Side-chain substitutions in a minibinder against NuoE

The target is NuoE, a subunit of bacterial NADH-quinone oxidoreductase. The site under study combines helices bearing both charged and hydrophobic side chains with neighbouring loops and strands.

Target sequence: MEEVNVQRLLERYPPAREHLLEMLHDLQDQNPQHYLSDDAMAAVASYLGLTLSDVKGTASFYSMFSFAPRGRHIIRICASPPCQLLGATTIQAKLREKLHVAVGETTADGAFTLETTSCLGVCGVAPAMMIDDEVYGNLTPERIEVIIDKMRREDEAS

Starting binder, 73 residues: QSITLLTFSDKRAKRFYLLFREIIDFFLKYGDRDAFLYHADFLLEQIKSKKDKEFEELYDYIEREAKEVLKAN

Folding the sequences together gives this model.
Amino acid sequence: MEEVNVQRLLERYPPAREHLLEMLHDLQDQNPQHYLSDDAMAAVASYLGLTLSDVKGTASFYSMFSFAPRGRHIIRICASPPCQLLGATTIQAKLREKLHVAVGETTADGAFTLETTSCLGVCGVAPAMMIDDEVYGNLTPERIEVIIDKMRREDEAS
Amino acid sequence: QSITLLTFSDKRAKRFYLLFREIIDFFLKYGDRDAFLYHADFLLEQIKSKKDKEFEELYDYIEREAKEVLKAN
């Protein structure tokens, strides 16, 4: 099943190296655990006429890619100094407390992985976080609790 | 009010743009000549199929910086 889904995704693109990062991004996004498995990268390598080492080595350079399973939702907060001045440190502390995880860890229920990033491009609504592809700005500790609780309820309803 | 930040065809395109710009700027600051030229060439290859105007501008930027690196050494 996973192999069939991977092959269909790759076939959306011509087998050309210029699509490498886009293929890898799509594979990571469609993976339920949001990471690049060795099997997925091997399929990309085969499709492009590259080695697994070529694909994995290239992917390893780009911080957008993960090679270990992550939570169903990925929370990213900005760790850059401007964002820290705008309250990101307080938001990070609240997330660690609410989720009971350190940065880089996944919650015990598998729902969330907490990450930092160098720039979200949303300093105008700081303090902010991105969960998956959604930006949540003007955060307070209270708003974080509401957002996290709502997402857990929505996950349980599906 | 300016809305140039939202001209991308989708949010994925904006994410790729920001990442590629960060990588090039990182190598211009910290990378040696060969590392920069390798990654510049690779990223130019990734960008040429992108339709957004911001990617056309990024392509020109990377190409210009690569030419400057070649001239410096």

All structures and binding effects described here are computed, and none has been measured.

In the starting model, binder helix 1 lays Phe16, Leu19 and Ile23 across target Leu21, Met64 and Tyr62, while binder Arg12 pairs with target Glu22 and Asp26. From binder helix 2, Phe42 and Gln46 meet the target stretch from Arg17 to Leu21. Each variant is made from, and compared with, the best design so far, called the incumbent.

The first variant carries R15Y, in helix 1. The model suggests that it leaves affinity about where it was. Binder Arg15 sits near the like charge of target Arg76, a repulsion that a neutral tyrosine should remove. The tyrosine cannot be placed reliably, however, so the contacts do not explain the result. The starting design remains the incumbent.

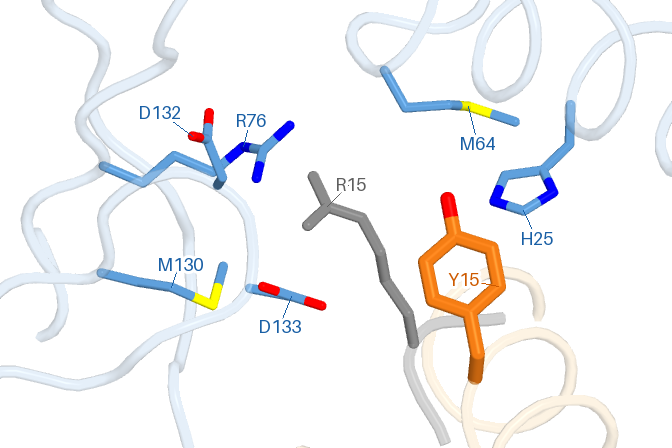
R15Y near target His25, Met64 and Arg76, with the old side chain gray, the new one orange and target residues blue. Throughout, dashed lines are the polar contacts of just the one model drawn; the discussion ignores those that don't recur across predictions.

Following Q46R, in helix 2, the complex shows impaired predicted binding. Binder Gln46 hydrogen-bonds to the backbone of target Arg17 and Leu21, whereas the position of the arginine is uncertain. A longer, charged side chain may fit poorly against this backbone, and the substitution is dropped.

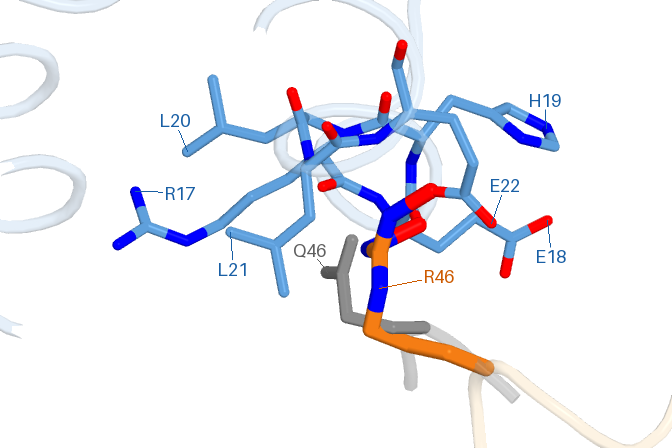
Q46R beside the target stretch from Arg17 to Glu22.

With R15Y+D25S+Q46N, the binder is expected to bind far more tightly. Binder Tyr15 now rests against target His25, Met64 and Phe65. Binder Ser25, in helix 1, grazes target Ser118 and Cys119, where the aspartate had no lasting contact. Binder Asn46 hydrogen-bonds to the backbone of target Leu20 and Leu21. The whole binder also shifts, bringing its loop residues Leu5 and Leu6 onto target Val135, while its Phe16 and Phe20 give up some packing. No single substitution can take the credit, and all three pass into the new incumbent.

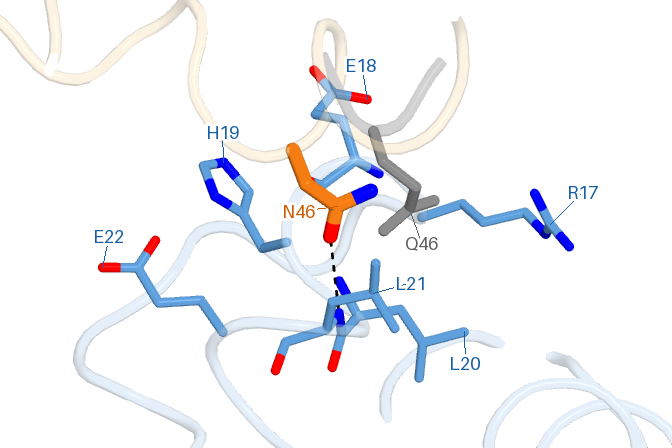
Q46N with target Arg17, Glu18, Leu20 and Leu21.

F42L, in helix 2, produces tighter modelled binding than the incumbent. Binder Phe42 spreads over target Arg17, Leu20, Leu21 and Thr58, while the leucine here touches only Leu21. Its neighbours gain, though: binder His39 reaches target Tyr62, and binder Glu45 and Asn46 reach target Glu18 and His19, respectively. The smaller side chain may let the helix settle more closely. Leu42 is carried forward.

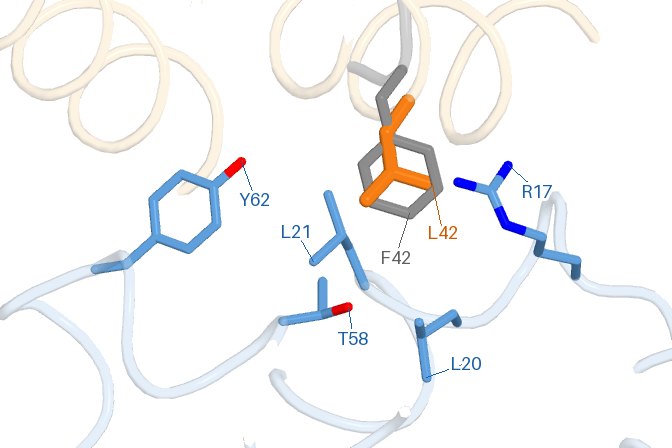
F42L among target Arg17, Leu20, Leu21, Thr58 and Tyr62.

Following E22D, in helix 1, the complex is predicted to be more stable. Binder Glu22 already hydrogen-bonds to target Ser63 and to the backbone of Ser63 and Met64. Aspartate keeps these bonds and adds one to target Ser118. Being one methylene shorter, it plausibly holds the same charge in this polar niche with less flexibility to lose on binding. Asp22 joins the incumbent.

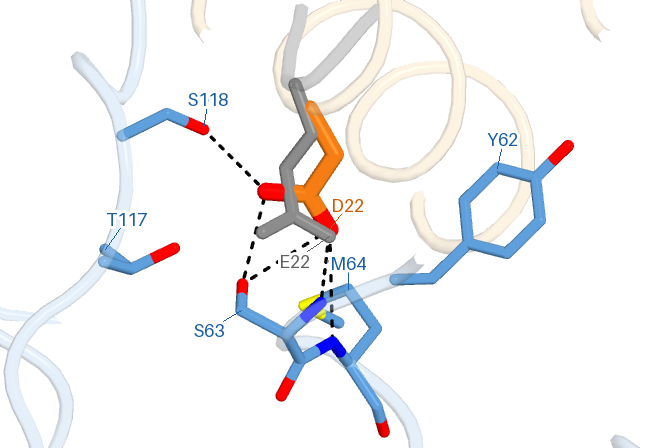
E22D with target Tyr62, Ser63, Met64 and Ser118.

As for R12K, also in helix 1, the binder is computed to hold the target more tightly. Lysine preserves the arginine's salt bridges to target Glu22 and Asp26 and also lies against target His25. Its slimmer tip may suit the space along this target helix better than a broad guanidinium group. Lys12 is kept.

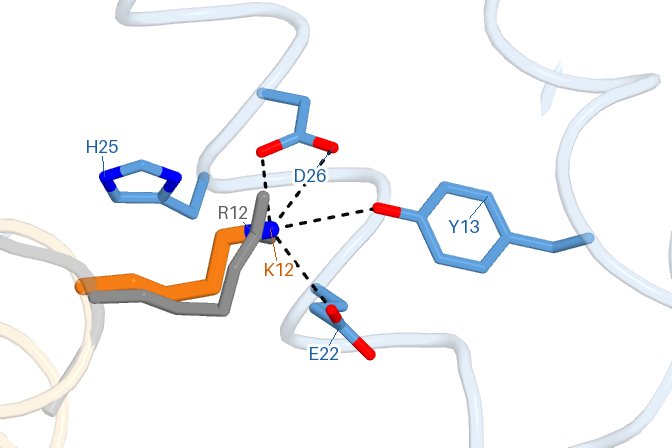
R12K near target Tyr13, Glu22, His25 and Asp26.

The model suggests that S49H, in a binder loop, leaves affinity essentially unchanged. The serine only brushes target His19, and the histidine makes fuller contact with it. Meanwhile binder Asp41 loses its salt bridge to target Arg17, and binder Glu45 comes near the like charge of target Glu18. Gains and losses may cancel, and Ser49 stays.

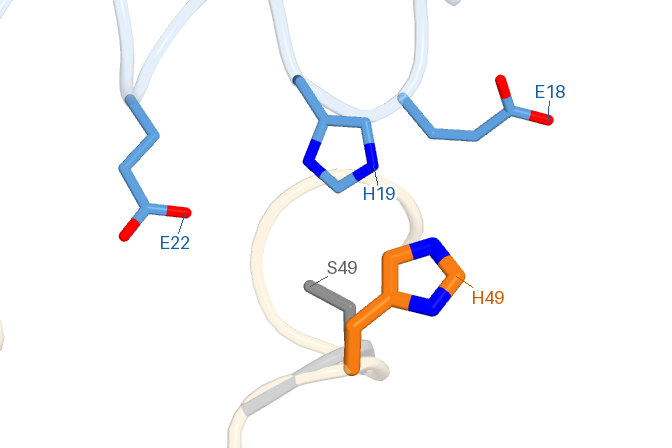
S49H beside target Glu18, His19 and Glu22.

Following Y15R+L19Y+N46Q, the complex shows severely impaired binding in the model. Binder Arg15 forms salt bridges with target Asp29 and Asp133 but loses the tyrosine's contact with target Phe65. Binder Tyr19, in helix 1, extends beyond the leucine's partners to target Leu21, His25 and Phe65. Binder Gln46 bonds only to the backbone of target Leu21, whereas the incumbent's Asn46 also bonds to that of Glu18, Leu20 and Glu22. The blame cannot be divided from this variant alone, and none of the three is kept.

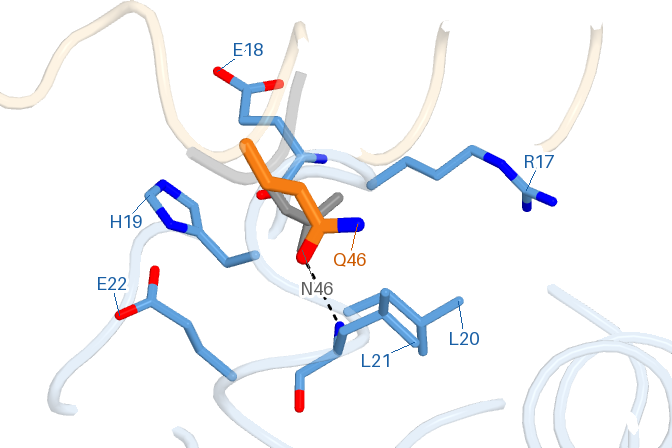
N46Q against target residues Arg17 through Glu22.

With S9K+R21M+S49H, the binder is expected to bind about as tightly as before. Binder loop position 9 has no persistent target contact as either serine or lysine. Binder position 21, in helix 1, skims target Ser118 and Cys119 with either side chain, and binder His49 just reaches target Glu18. All three lie at the margins of the interface, which probably explains the indifference. The incumbent stands.

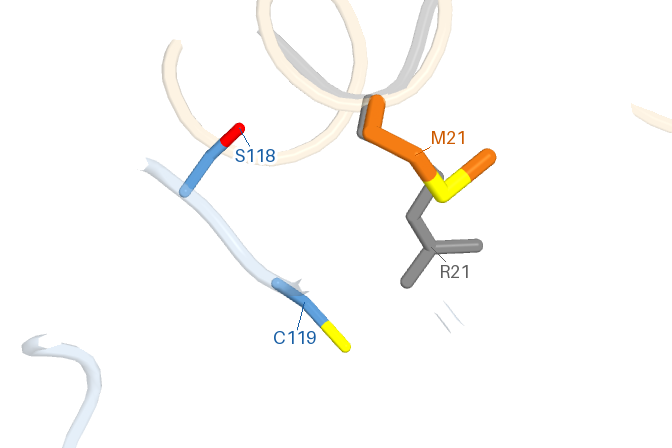
R21M next to target Ser118 and Cys119.

F26H, in helix 1, produces predicted binding on a par with the incumbent. Both rings lie against target Phe61, suggesting that this contact accepts a more polar ring without benefiting from it. The binder retains Phe26.

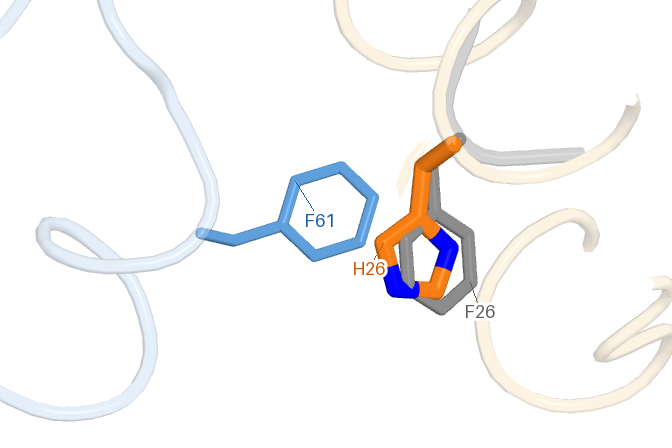
F26H with target Phe61.

Following Y15R alone, the modelled complex is far less stable. Binder Tyr15 covers target His25, Met64 and Phe65 and hydrogen-bonds to target Gln28 and the Met64 backbone. Arginine exchanges these for a hydrogen bond to target His25 and salt bridges to target Asp29 and Asp133, while approaching the positive target Arg76. The binder shifts, and its Leu5 and Leu6 leave target Val135. Since arginine and tyrosine fared alike in the starting design, the value of the ring seems to depend on the surrounding interface. Tyr15 stays.

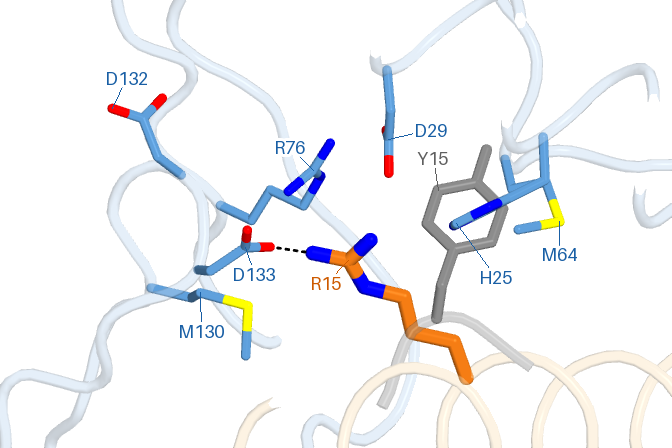
Y15R among target His25, Asp29, Met64, Arg76 and Asp133.

As for R21M+I23T+S49H, predicted binding is much like the incumbent's. In helix 1, binder Thr23 keeps the isoleucine's contact with target Phe61 but loses Tyr62. Binder Met21 remains peripheral, and binder His49 leans on target Glu18 and His19. Binder Asp41 and Glu45 lose their salt bridges to target Arg17, which gains a hydrogen bond from binder Tyr38. These changes may be minor or may offset one another, and the variant is set aside.

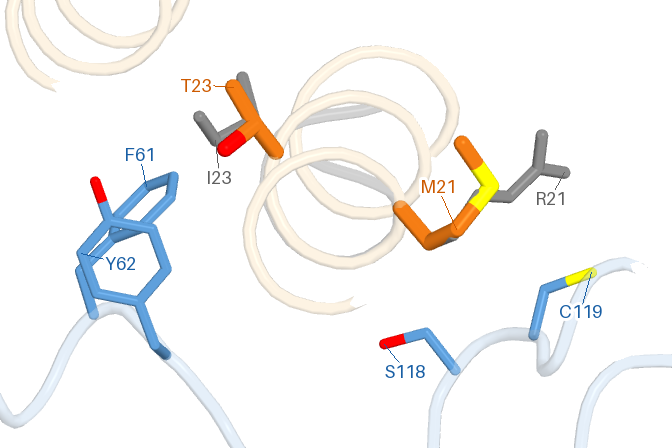
I23T and R21M with target Phe61, Tyr62, Ser118 and Cys119.

The model suggests that R21M by itself leaves affinity roughly where it was. Methionine, like arginine, makes only glancing contact with target Ser118 and Cys119, so the charge at this position appears to matter little. The binder keeps Arg21.

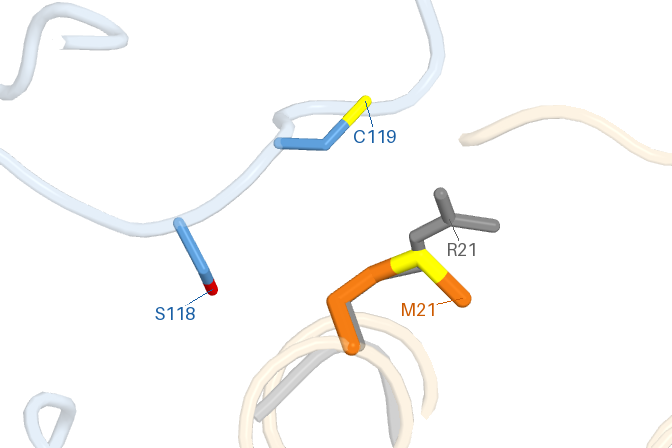
R21M as a single substitution, near target Ser118 and Cys119.

Following N46W, the complex shows weaker computed binding. Tryptophan lies against target Glu18 and Glu22 and hydrogen-bonds to the latter, but the asparagine's bonds to the target backbone disappear, as do nearby salt bridges to target Arg17. A bulky indole apparently cannot replace a small amide that both donates and accepts hydrogen bonds. Asn46 is retained.

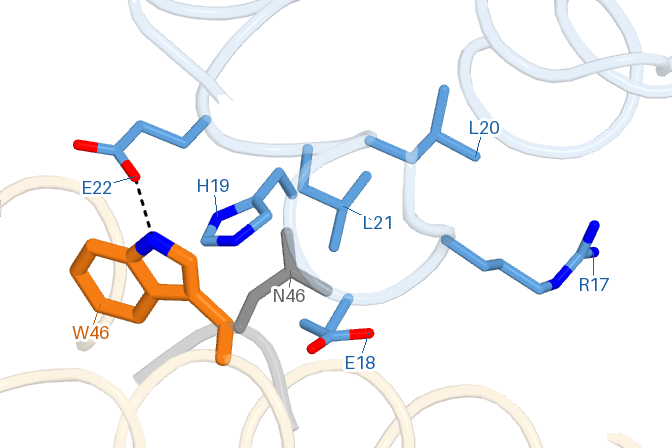
N46W alongside target Glu18, His19, Leu21 and Glu22.

With L43W, in helix 2, the binder is expected to bind less tightly. Both side chains contact target Leu21, so the larger one finds no new partner, and binder Asn46 loses its bond to the backbone of target Glu22. The added bulk may disturb the seating of the helix, despite some contacts gained elsewhere. Leu43 stays.

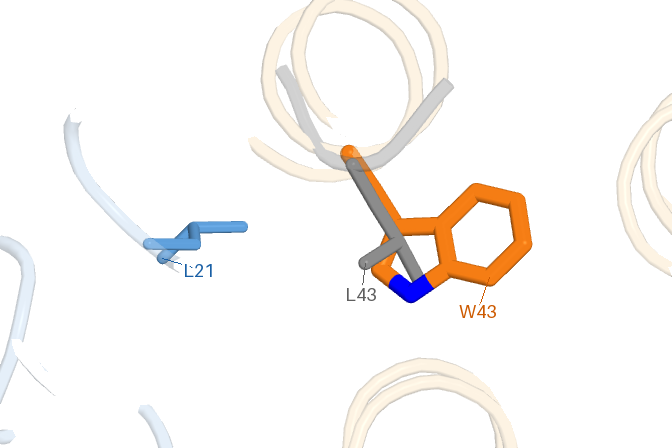
L43W beside target Leu21.

Y15H, compared with the incumbent, produces about equivalent predicted binding. Histidine preserves the packing against target His25, Met64 and Phe65 but lacks the tyrosine's hydrogen bonds to target Gln28 and the Met64 backbone. Taken with Y15R, this suggests that ring packing matters more here than those bonds. The incumbent is unchanged.

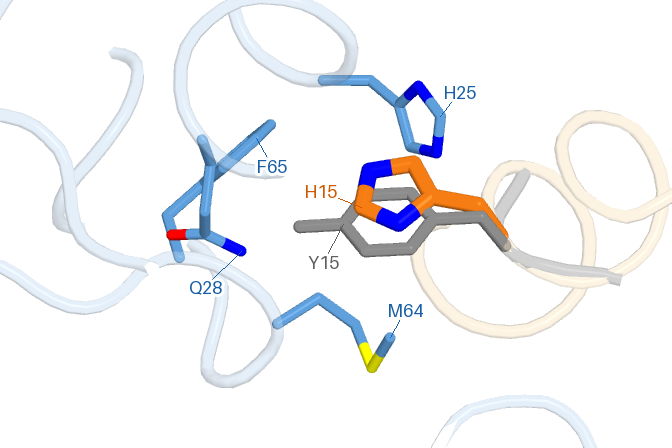
Y15H with target His25, Gln28, Met64 and Phe65.

The best design overall carries R12K+R15Y+E22D+D25S+F42L+Q46N. It is predicted to bind far better than the start, and its interface is modelled with confidence.

Final sequence: QSITLLTFSDKKAKYFYLLFRDIISFFLKYGDRDAFLYHADLLLENIKSKKDKEFEELYDYIEREAKEVLKAN

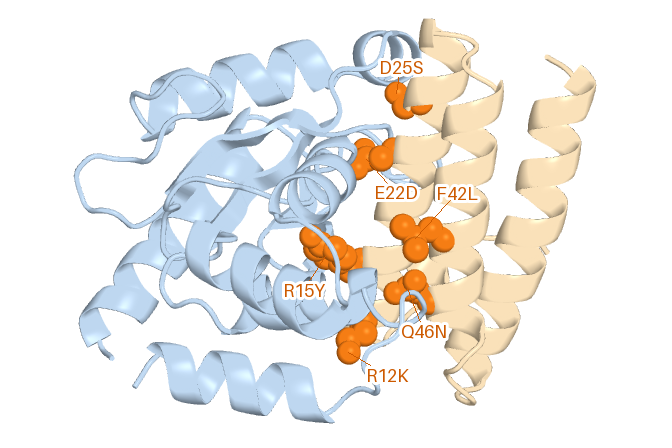
The whole final complex, with the target pale blue, the binder pale orange and side chains that differ from the start as orange spheres.

Against this target, the predictions favor short polar side chains where the target offers its backbone: aspartate at binder position 22, facing target Ser63, Met64 and Ser118, and asparagine at binder position 46, facing target Glu18 to Glu22. In this setting they also favor an aromatic ring, tyrosine or histidine, at binder position 15 over target His25, Met64 and Phe65. Lysine suits binder position 12, opposite target Glu22 and Asp26, and leucine suits binder positions 42 and 43, around target Leu21. Binder Leu5 and Leu6 cover a hydrophobic patch at target Val122 and Val135, although no variant tests them directly.

The predictions disfavor arginine at binder position 15 once the rest of this interface is in place, arginine or tryptophan at 46, and large aromatic rings at 42 and 43. The substitutions tried at binder positions 9, 21, 23, 26 and 49, some only in combination, make little difference. Overall, the models favor compact side chains that fit closely over extra bulk or extra salt bridges.